Side-chain substitutions in a minibinder against an Asp23 family protein

The binder covers a surface of strands, loops and one helix on an Asp23 family protein from Actinomycetes, a surface that mixes nonpolar side chains, acidic ones and exposed backbone. All structures here are computed, and every outcome rests on a prediction rather than a measured affinity.

Target sequence: MSTPDDHPADLVAHAVLAVPGVLDLHGGAPGEVATYLPGRRVRGVRLLEPGCEVHVVLDWTAPLGDTTDRIRAALRPIVDAPVHVFVEDVAVSEGQHP

Starting binder: EEEEEEEEEEEEEERERRLERERARRLQGAMERMEEKIKKLEKLKSPLAKLIAQNLLKLLKEIVEEQAPESFKEYAKSFVKKVAELVKKIVAAQ

A model of the two together, with the target as the first chain:
Amino acid sequence: MSTPDDHPADLVAHAVLAVPGVLDLHGGAPGEVATYLPGRRVRGVRLLEPGCEVHVVLDWTAPLGDTTDRIRAALRPIVDAPVHVFVEDVAVSEGQHP
Amino acid sequence: EEEEEEEEEEEEEERERRLERERARRLQGAMERMEEKIKKLEKLKSPLAKLIAQNLLKLLKEIVEEQAPESFKEYAKSFVKKVAELVKKIVAAQ
């Protein structure tokens, strides 16, 4: 849900997490990627001037090219190019398998 | 005047080198996490383990193609070959 507090990093995170195949945003280690805000952080989002980096965990069934294209499309109205998409991990979830 | 241009070029080159090293480090971590998941699948004896391993290998190849900086590509390709051999074992055991 969007709120009056939405920072551009929050808008980016929300849009990325809504893309089918994206399971999470991943800050990585060491050297966590995040946008640091008062009292909180947005993991896996680094705003650039211009553009951004997003660091994600994908589902094992996600088609990589299609998913990254959808991420870039979802972010187009929010940030300027370039959008760098980094896949930090791929999850094999729950024993449910398509 | 020209000194300012040289400083900007040097700073940009250093930034690009730092980004390249960061990308290589992160890709190495992602590759290792995926390999570990595939190693766990080797212990299973199921047709599903074969399917998951094959798709993880496919994603690994695509991720390396998309994310590997130039200086890391040979290492990353060698890593992918190692993982492909592991997947062949999983497939053969099924």

Binder helix 1 runs past target F86, E88 and D89, while helix 2 lies against target W60, L64, V87, V90 and V92. Each mutant is built on the baseline, the best design so far, and compared with it. Substitutions always refer to the binder.

The first mutant is I52→D/E66→P, both in helix 2. I52 packs against target W60 and V92, and E66 grazes target L64. This variant is predicted to associate far less readily than the baseline. D52 loses target V92, P66 makes no lasting contact, and binder N55 loses its hydrogen bond to the target W60 backbone. A charge on a nonpolar patch and a proline within a helix are both plausible causes.

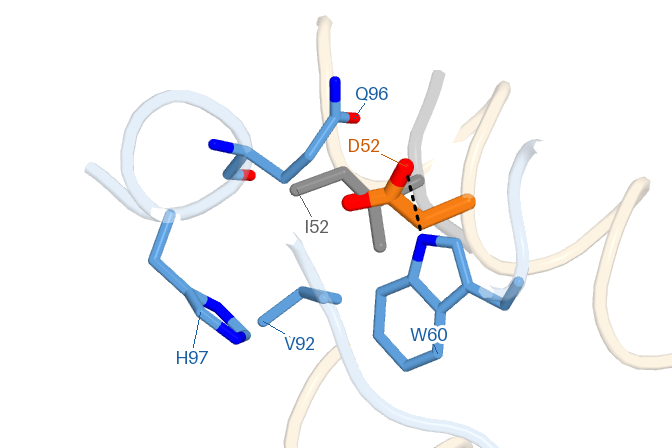
I52→D near target W60 and V92, with the old side chain gray, the new one orange and target residues blue. The close-ups each come from a single predicted structure, whose polar contacts are dashed; a bond that most other predictions lack is treated as absent in the text.

In R23→F/E62→F, the original R23 in helix 1 rests on target F86, and E62 in helix 2 on target L64. As long as this pair is included, the binder is expected to underperform the baseline badly. No reliable bound arrangement emerges, so contacts cannot explain the loss, although both rings have nonpolar partners available.

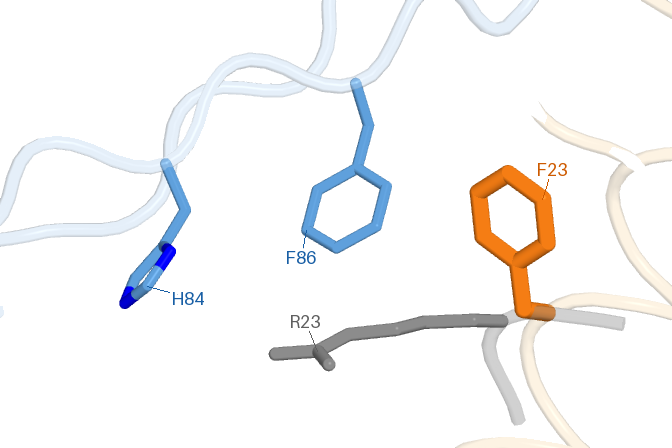
R23→F near target H84 and F86.

E22→W/Q67→W replaces a helix 1 glutamate that pairs with target R46 but lies near target E53, and a helix 2 glutamine that packs on target F86 and V87 and hydrogen-bonds to the V87 backbone. Were the binder to take on both, the predicted result would be a large loss of binding. W22 meets target V33 and H55, and W67 packs and hydrogen-bonds at target V85. The binder shifts, and its R26 loses a hydrogen bond to the target G31 backbone, suggesting that the added bulk displaces it.

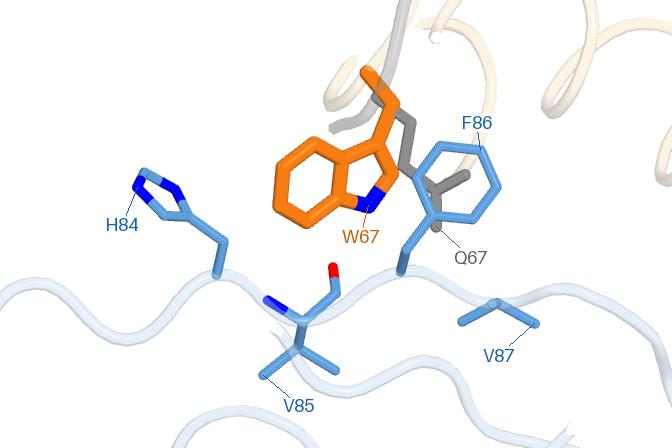
Q67→W near target V85, F86 and V87.

R25→Q/E62→T changes a helix 1 residue with no stable target contact and the glutamate covering target L64. Modelled association is much weaker than for the baseline. Q25 only brushes target P30, and T62 scarcely reaches target L64, though binder L48 gains contact with target W60. Threonine's short, branched side chain may suit this helical site poorly.

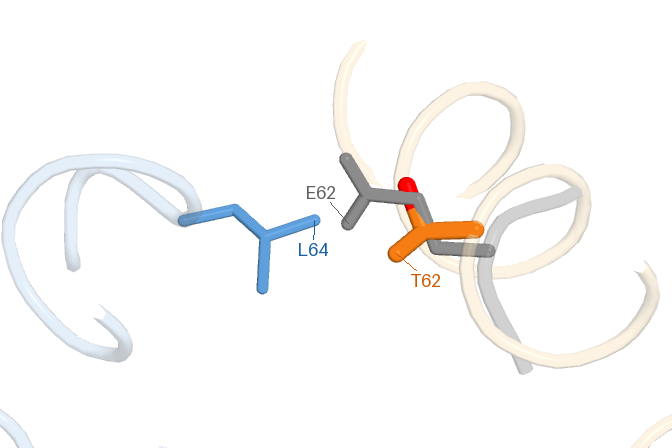
E62→T near target L64, with the old binder laid onto the new pose.

M34→A/L48→Y/I63→Y alters M34 in helix 1, which packs on target V90, and two helix 2 residues: L48, with no regular partner, and I63, against target L64 and V87. With these included, the binder is predicted to fall far behind the baseline. The complex is too uncertain to interpret. Alanine could leave a gap and tyrosine could crowd the interface, but neither effect is isolated.

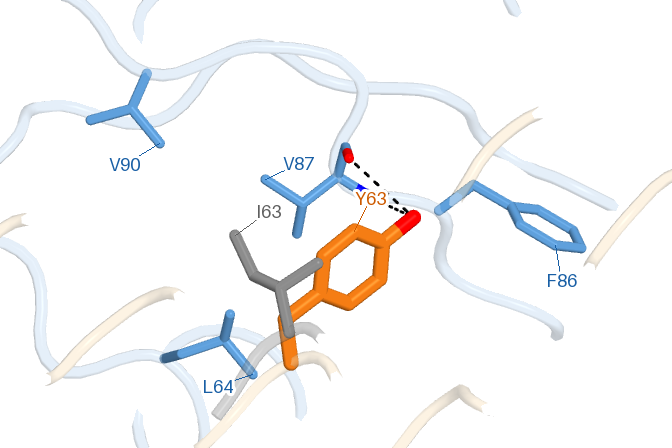
I63→Y near target L64, F86, V87 and V90.

L59→I/E62→P acts on helix 2, where L59 contacts target W60 and V90 and E62 contacts target L64. Adopting it would bring a large computed loss of binding. Both new residues keep those partners, but binder N55 loses its hydrogen bond to target W60. Proline, which cannot donate a backbone hydrogen bond, may distort the helix.

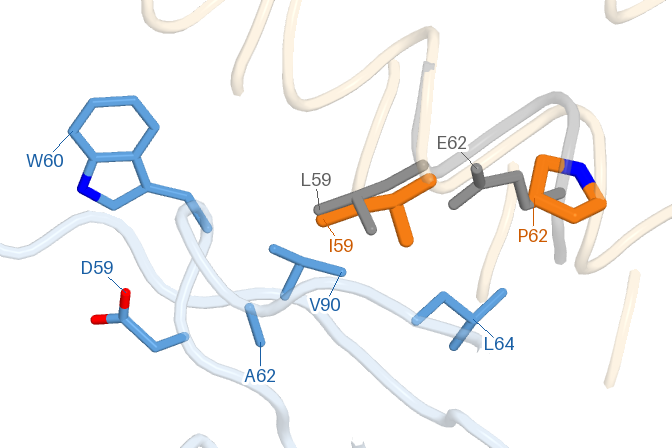
L59→I/E62→P near target W60, L64 and V90.

M34→L/S78→N replaces the methionine on target V90 and a helix 3 serine with no lasting target contact. The variant is predicted to associate about as readily as the baseline and is not carried forward. L34 still packs on target V90, and N78 remains unengaged. Leucine appears to supply the same nonpolar surface as methionine.

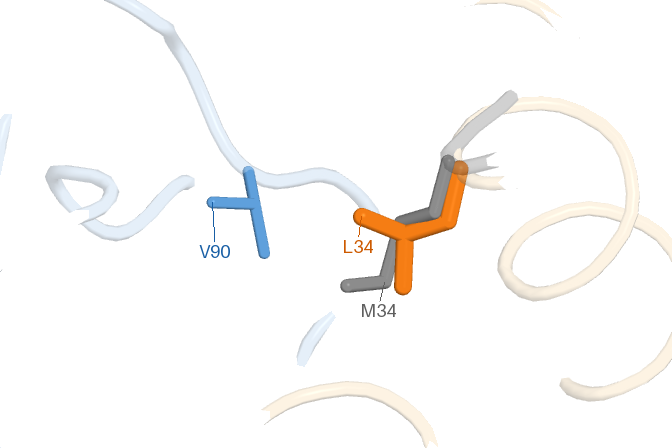
M34→L near target V90.

L19→Q/L59→I combines a change in helix 1, where L19 skims target E53, with the same change beside target W60 and V90. While both are present, the binder is expected to underperform the baseline. Q19 makes no stable contact and I59 keeps its partners, so the contacts explain little. Both mutants containing I59 lose ground, hinting that branching next to the backbone fits less well here.

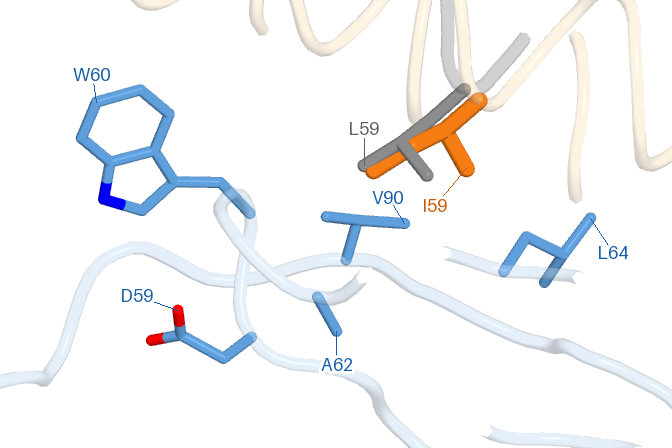
L59→I near target W60, L64 and V90.

In R33→Y/I52→Q, the original R33 in helix 1 forms a salt bridge and a backbone hydrogen bond with target E88 and touches target D89, while I52 lies on target W60 and V92. Were the binder to take on this pair, predicted binding would drop sharply. No dependable binding position is found. Removing a positive charge beside acidic residues could be responsible, as could placing another polar group at position 52.

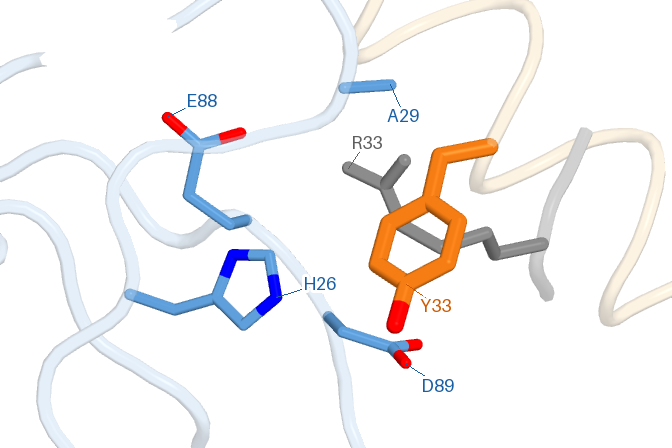
R33→Y near target E88 and D89.

L19→Y/R25→I changes two peripheral helix 1 residues, the first just reaching target E53 and the second without a steady partner. Computed association matches the baseline, which stays in place. Y19 lightly touches target E53 and F86, and I25 packs on target P30. These contacts at the rim seem to add little.

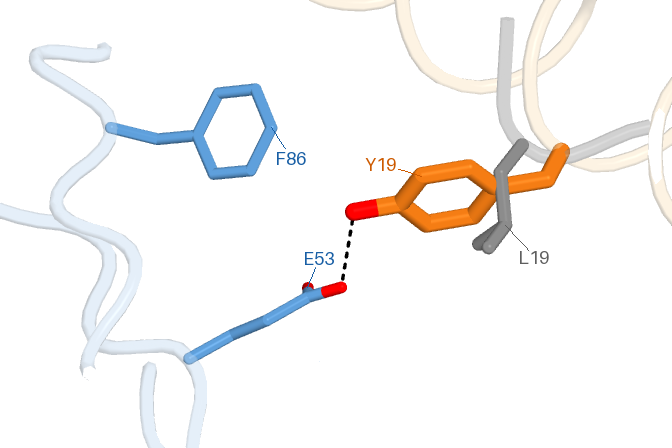
L19→Y near target E53 and F86.

A24→S/A30→V/L41→Q lies wholly in helix 1, where A30 packs on target E88 and the other two make no lasting target contact. As long as these substitutions are included, the binder is predicted to outbind the baseline, and the mutant becomes the new baseline. V30 stays on target E88, while S24 and Q41 remain unengaged. Binder R33 loses contact with target D89, and binder N55 its hydrogen bond. Valine may fill the space beside target E88 better, but the contacts do not establish which change helps.

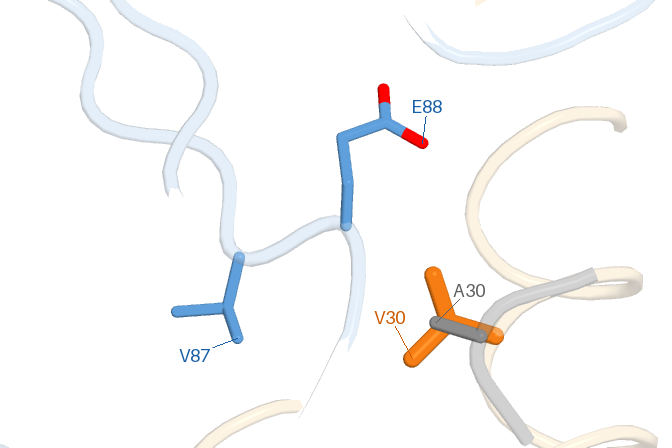
A30→V near target V87 and E88.

Q41→L/I63→V restores the leucine at a position off the interface and shortens the isoleucine on target V87. Taking on both would cause a large predicted loss, so the baseline keeps Q41 and I63. L41 has no steady partner, and V63 still touches target V87. Valine may pack less fully, though the reversal at position 41 could also contribute.

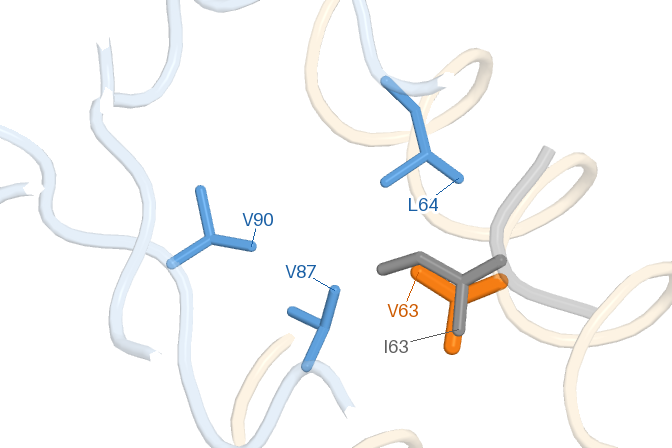
I63→V near target L64, V87 and V90.

R23→K/N55→V alters R23, now salt-bridged to target E53, and N55, which rests on target W60 from helix 2. The variant is expected to associate as readily as the baseline and is set aside. K23 only grazes target F86, and V55 stays on target W60. Binder L51 loses target W60 and binder L56 loses target V90, so these contacts and the salt bridge appear dispensable in this setting.

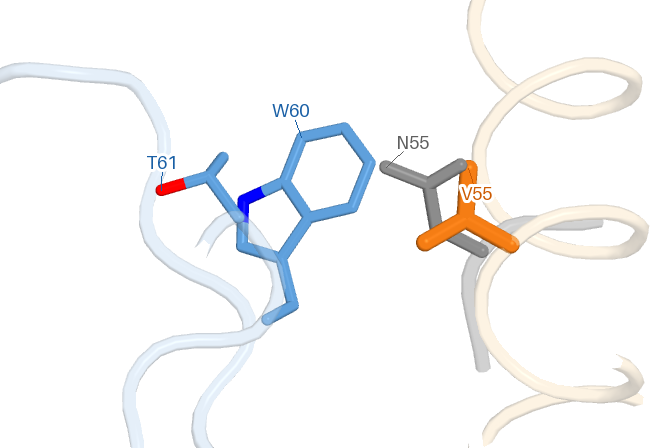
N55→V near target W60 and T61.

K37→M/L48→M replaces a helix 1 lysine that pairs with target D89 and touches target V92, and a leucine that brushes target Q96. With both included, modelled binding tracks the baseline closely, and neither is kept. M37 packs on target V90, M48 on target W60 and binder E66 on target L64, while binder L56 loses target V90. New nonpolar packing may offset the lost salt bridge.

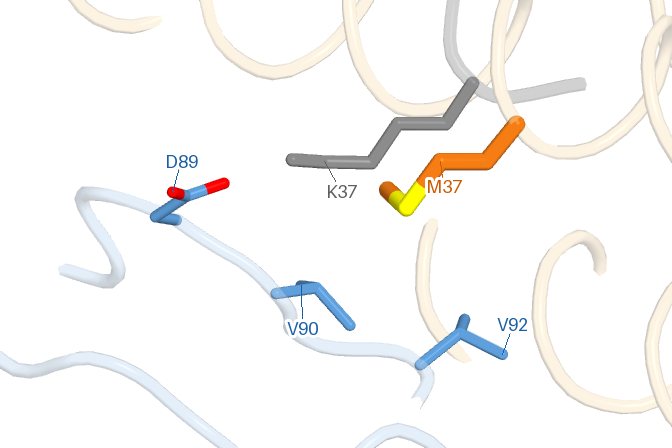
K37→M near target D89, V90 and V92.

R23→D/M34→R changes the arginine paired with target E53 and the methionine on target V90. Were the binder to take on these charges, the expected result would be a severe loss of binding. The model gives no trustworthy placement. Aspartate could repel target E53, and arginine would put a charge on a nonpolar site where leucine is tolerated.

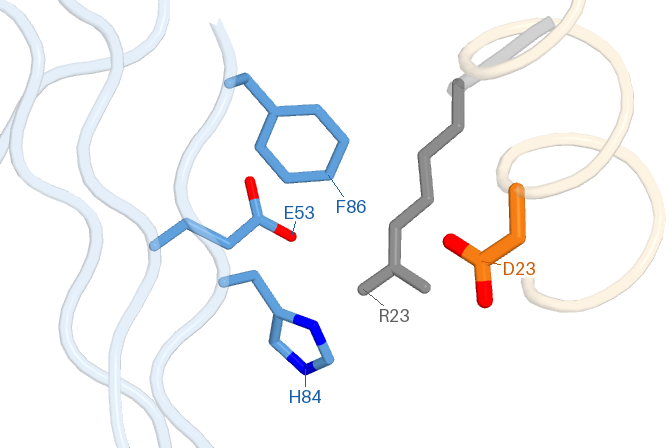
R23→D near target E53, H84 and F86, with the variant laid onto the earlier design's pose.

L27→V/L44→K alters a helix 1 leucine without a stable target contact and a leucine in the following loop that skims target Q96. The variant is predicted to associate more readily than the baseline and replaces it. K44 forms a salt bridge with target E94, while V27 remains unengaged. Binder R26 gains packing on target H55 and binder K37 on target V90, and N55 regains its hydrogen bond to target W60. The new charge pair is a likely contributor, though it is not tested alone.

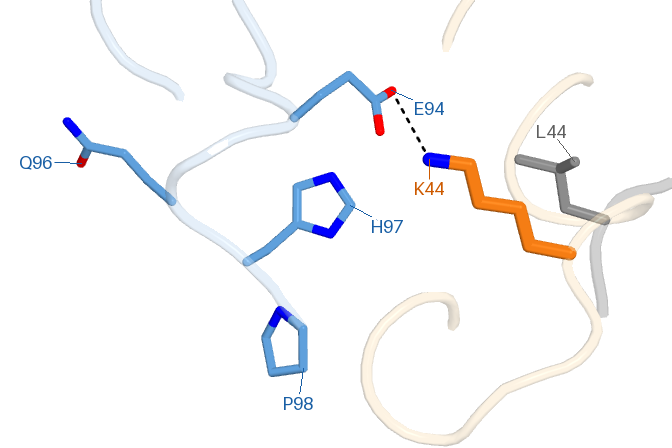
L44→K near target E94, Q96 and P98.

E11→T/E66→M changes a loop glutamate with no regular target contact and the helix 2 glutamate that grazes target L64. As long as this pair is included, the binder is expected to outbind the baseline, so both are kept. M66 packs on target L64, T11 stays unengaged, and binder R26 and V27 gain contact with target F86. Methionine probably suits this spot because it is nonpolar and, unlike proline, favors a helix.

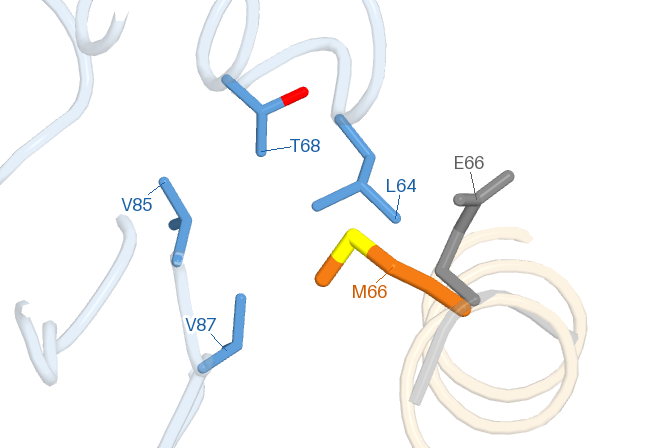
E66→M near target L64, T68, V85 and V87.

The best design overall carries E11→T/A24→S/L27→V/A30→V/L41→Q/L44→K/E66→M. Its predicted binding is far better than that of the starting design, and its interface is modelled with confidence.

Final binder: EEEEEEEEEETEEERERRLERERSRRVQGVMERMEEKIKKQEKKKSPLAKLIAQNLLKLLKEIVEMQAPESFKEYAKSFVKKVAELVKKIVAAQ

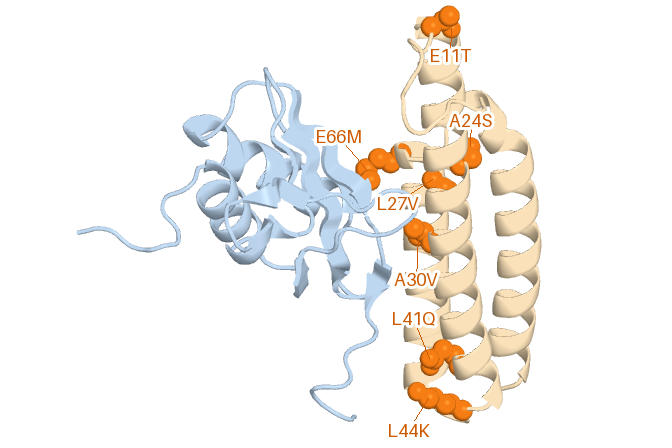
The final complex, with the target pale blue, the binder pale orange and side chains that differ from the start as orange spheres.

The predictions favor a nonpolar face on helix 2, with binder I52, L56 and L59 covering the target patch of W60, V90 and V92, I63 on target V87, and M66 beside E62 on target L64. In helix 1, they favor methionine or leucine at position 34 against target V90 and valines at 27 and 30 beside target F86. Positive side chains complement the acidic residues: binder R26 and R33 at target E88, K44 at target E94 and, less critically, K37 at target D89. Binder R26 also hydrogen-bonds to the backbone of the target loop from G27 to G31, and Q67 to that of target V87.

Because every mutant combines substitutions, the warnings for individual positions are inferences. The predictions argue against proline in helix 2, polar residues at 52, alanine or arginine at 34, aspartate at 23, isoleucine at 59, valine at 63, and large aromatic rings at 22, 23, 33, 62, 63 or 67.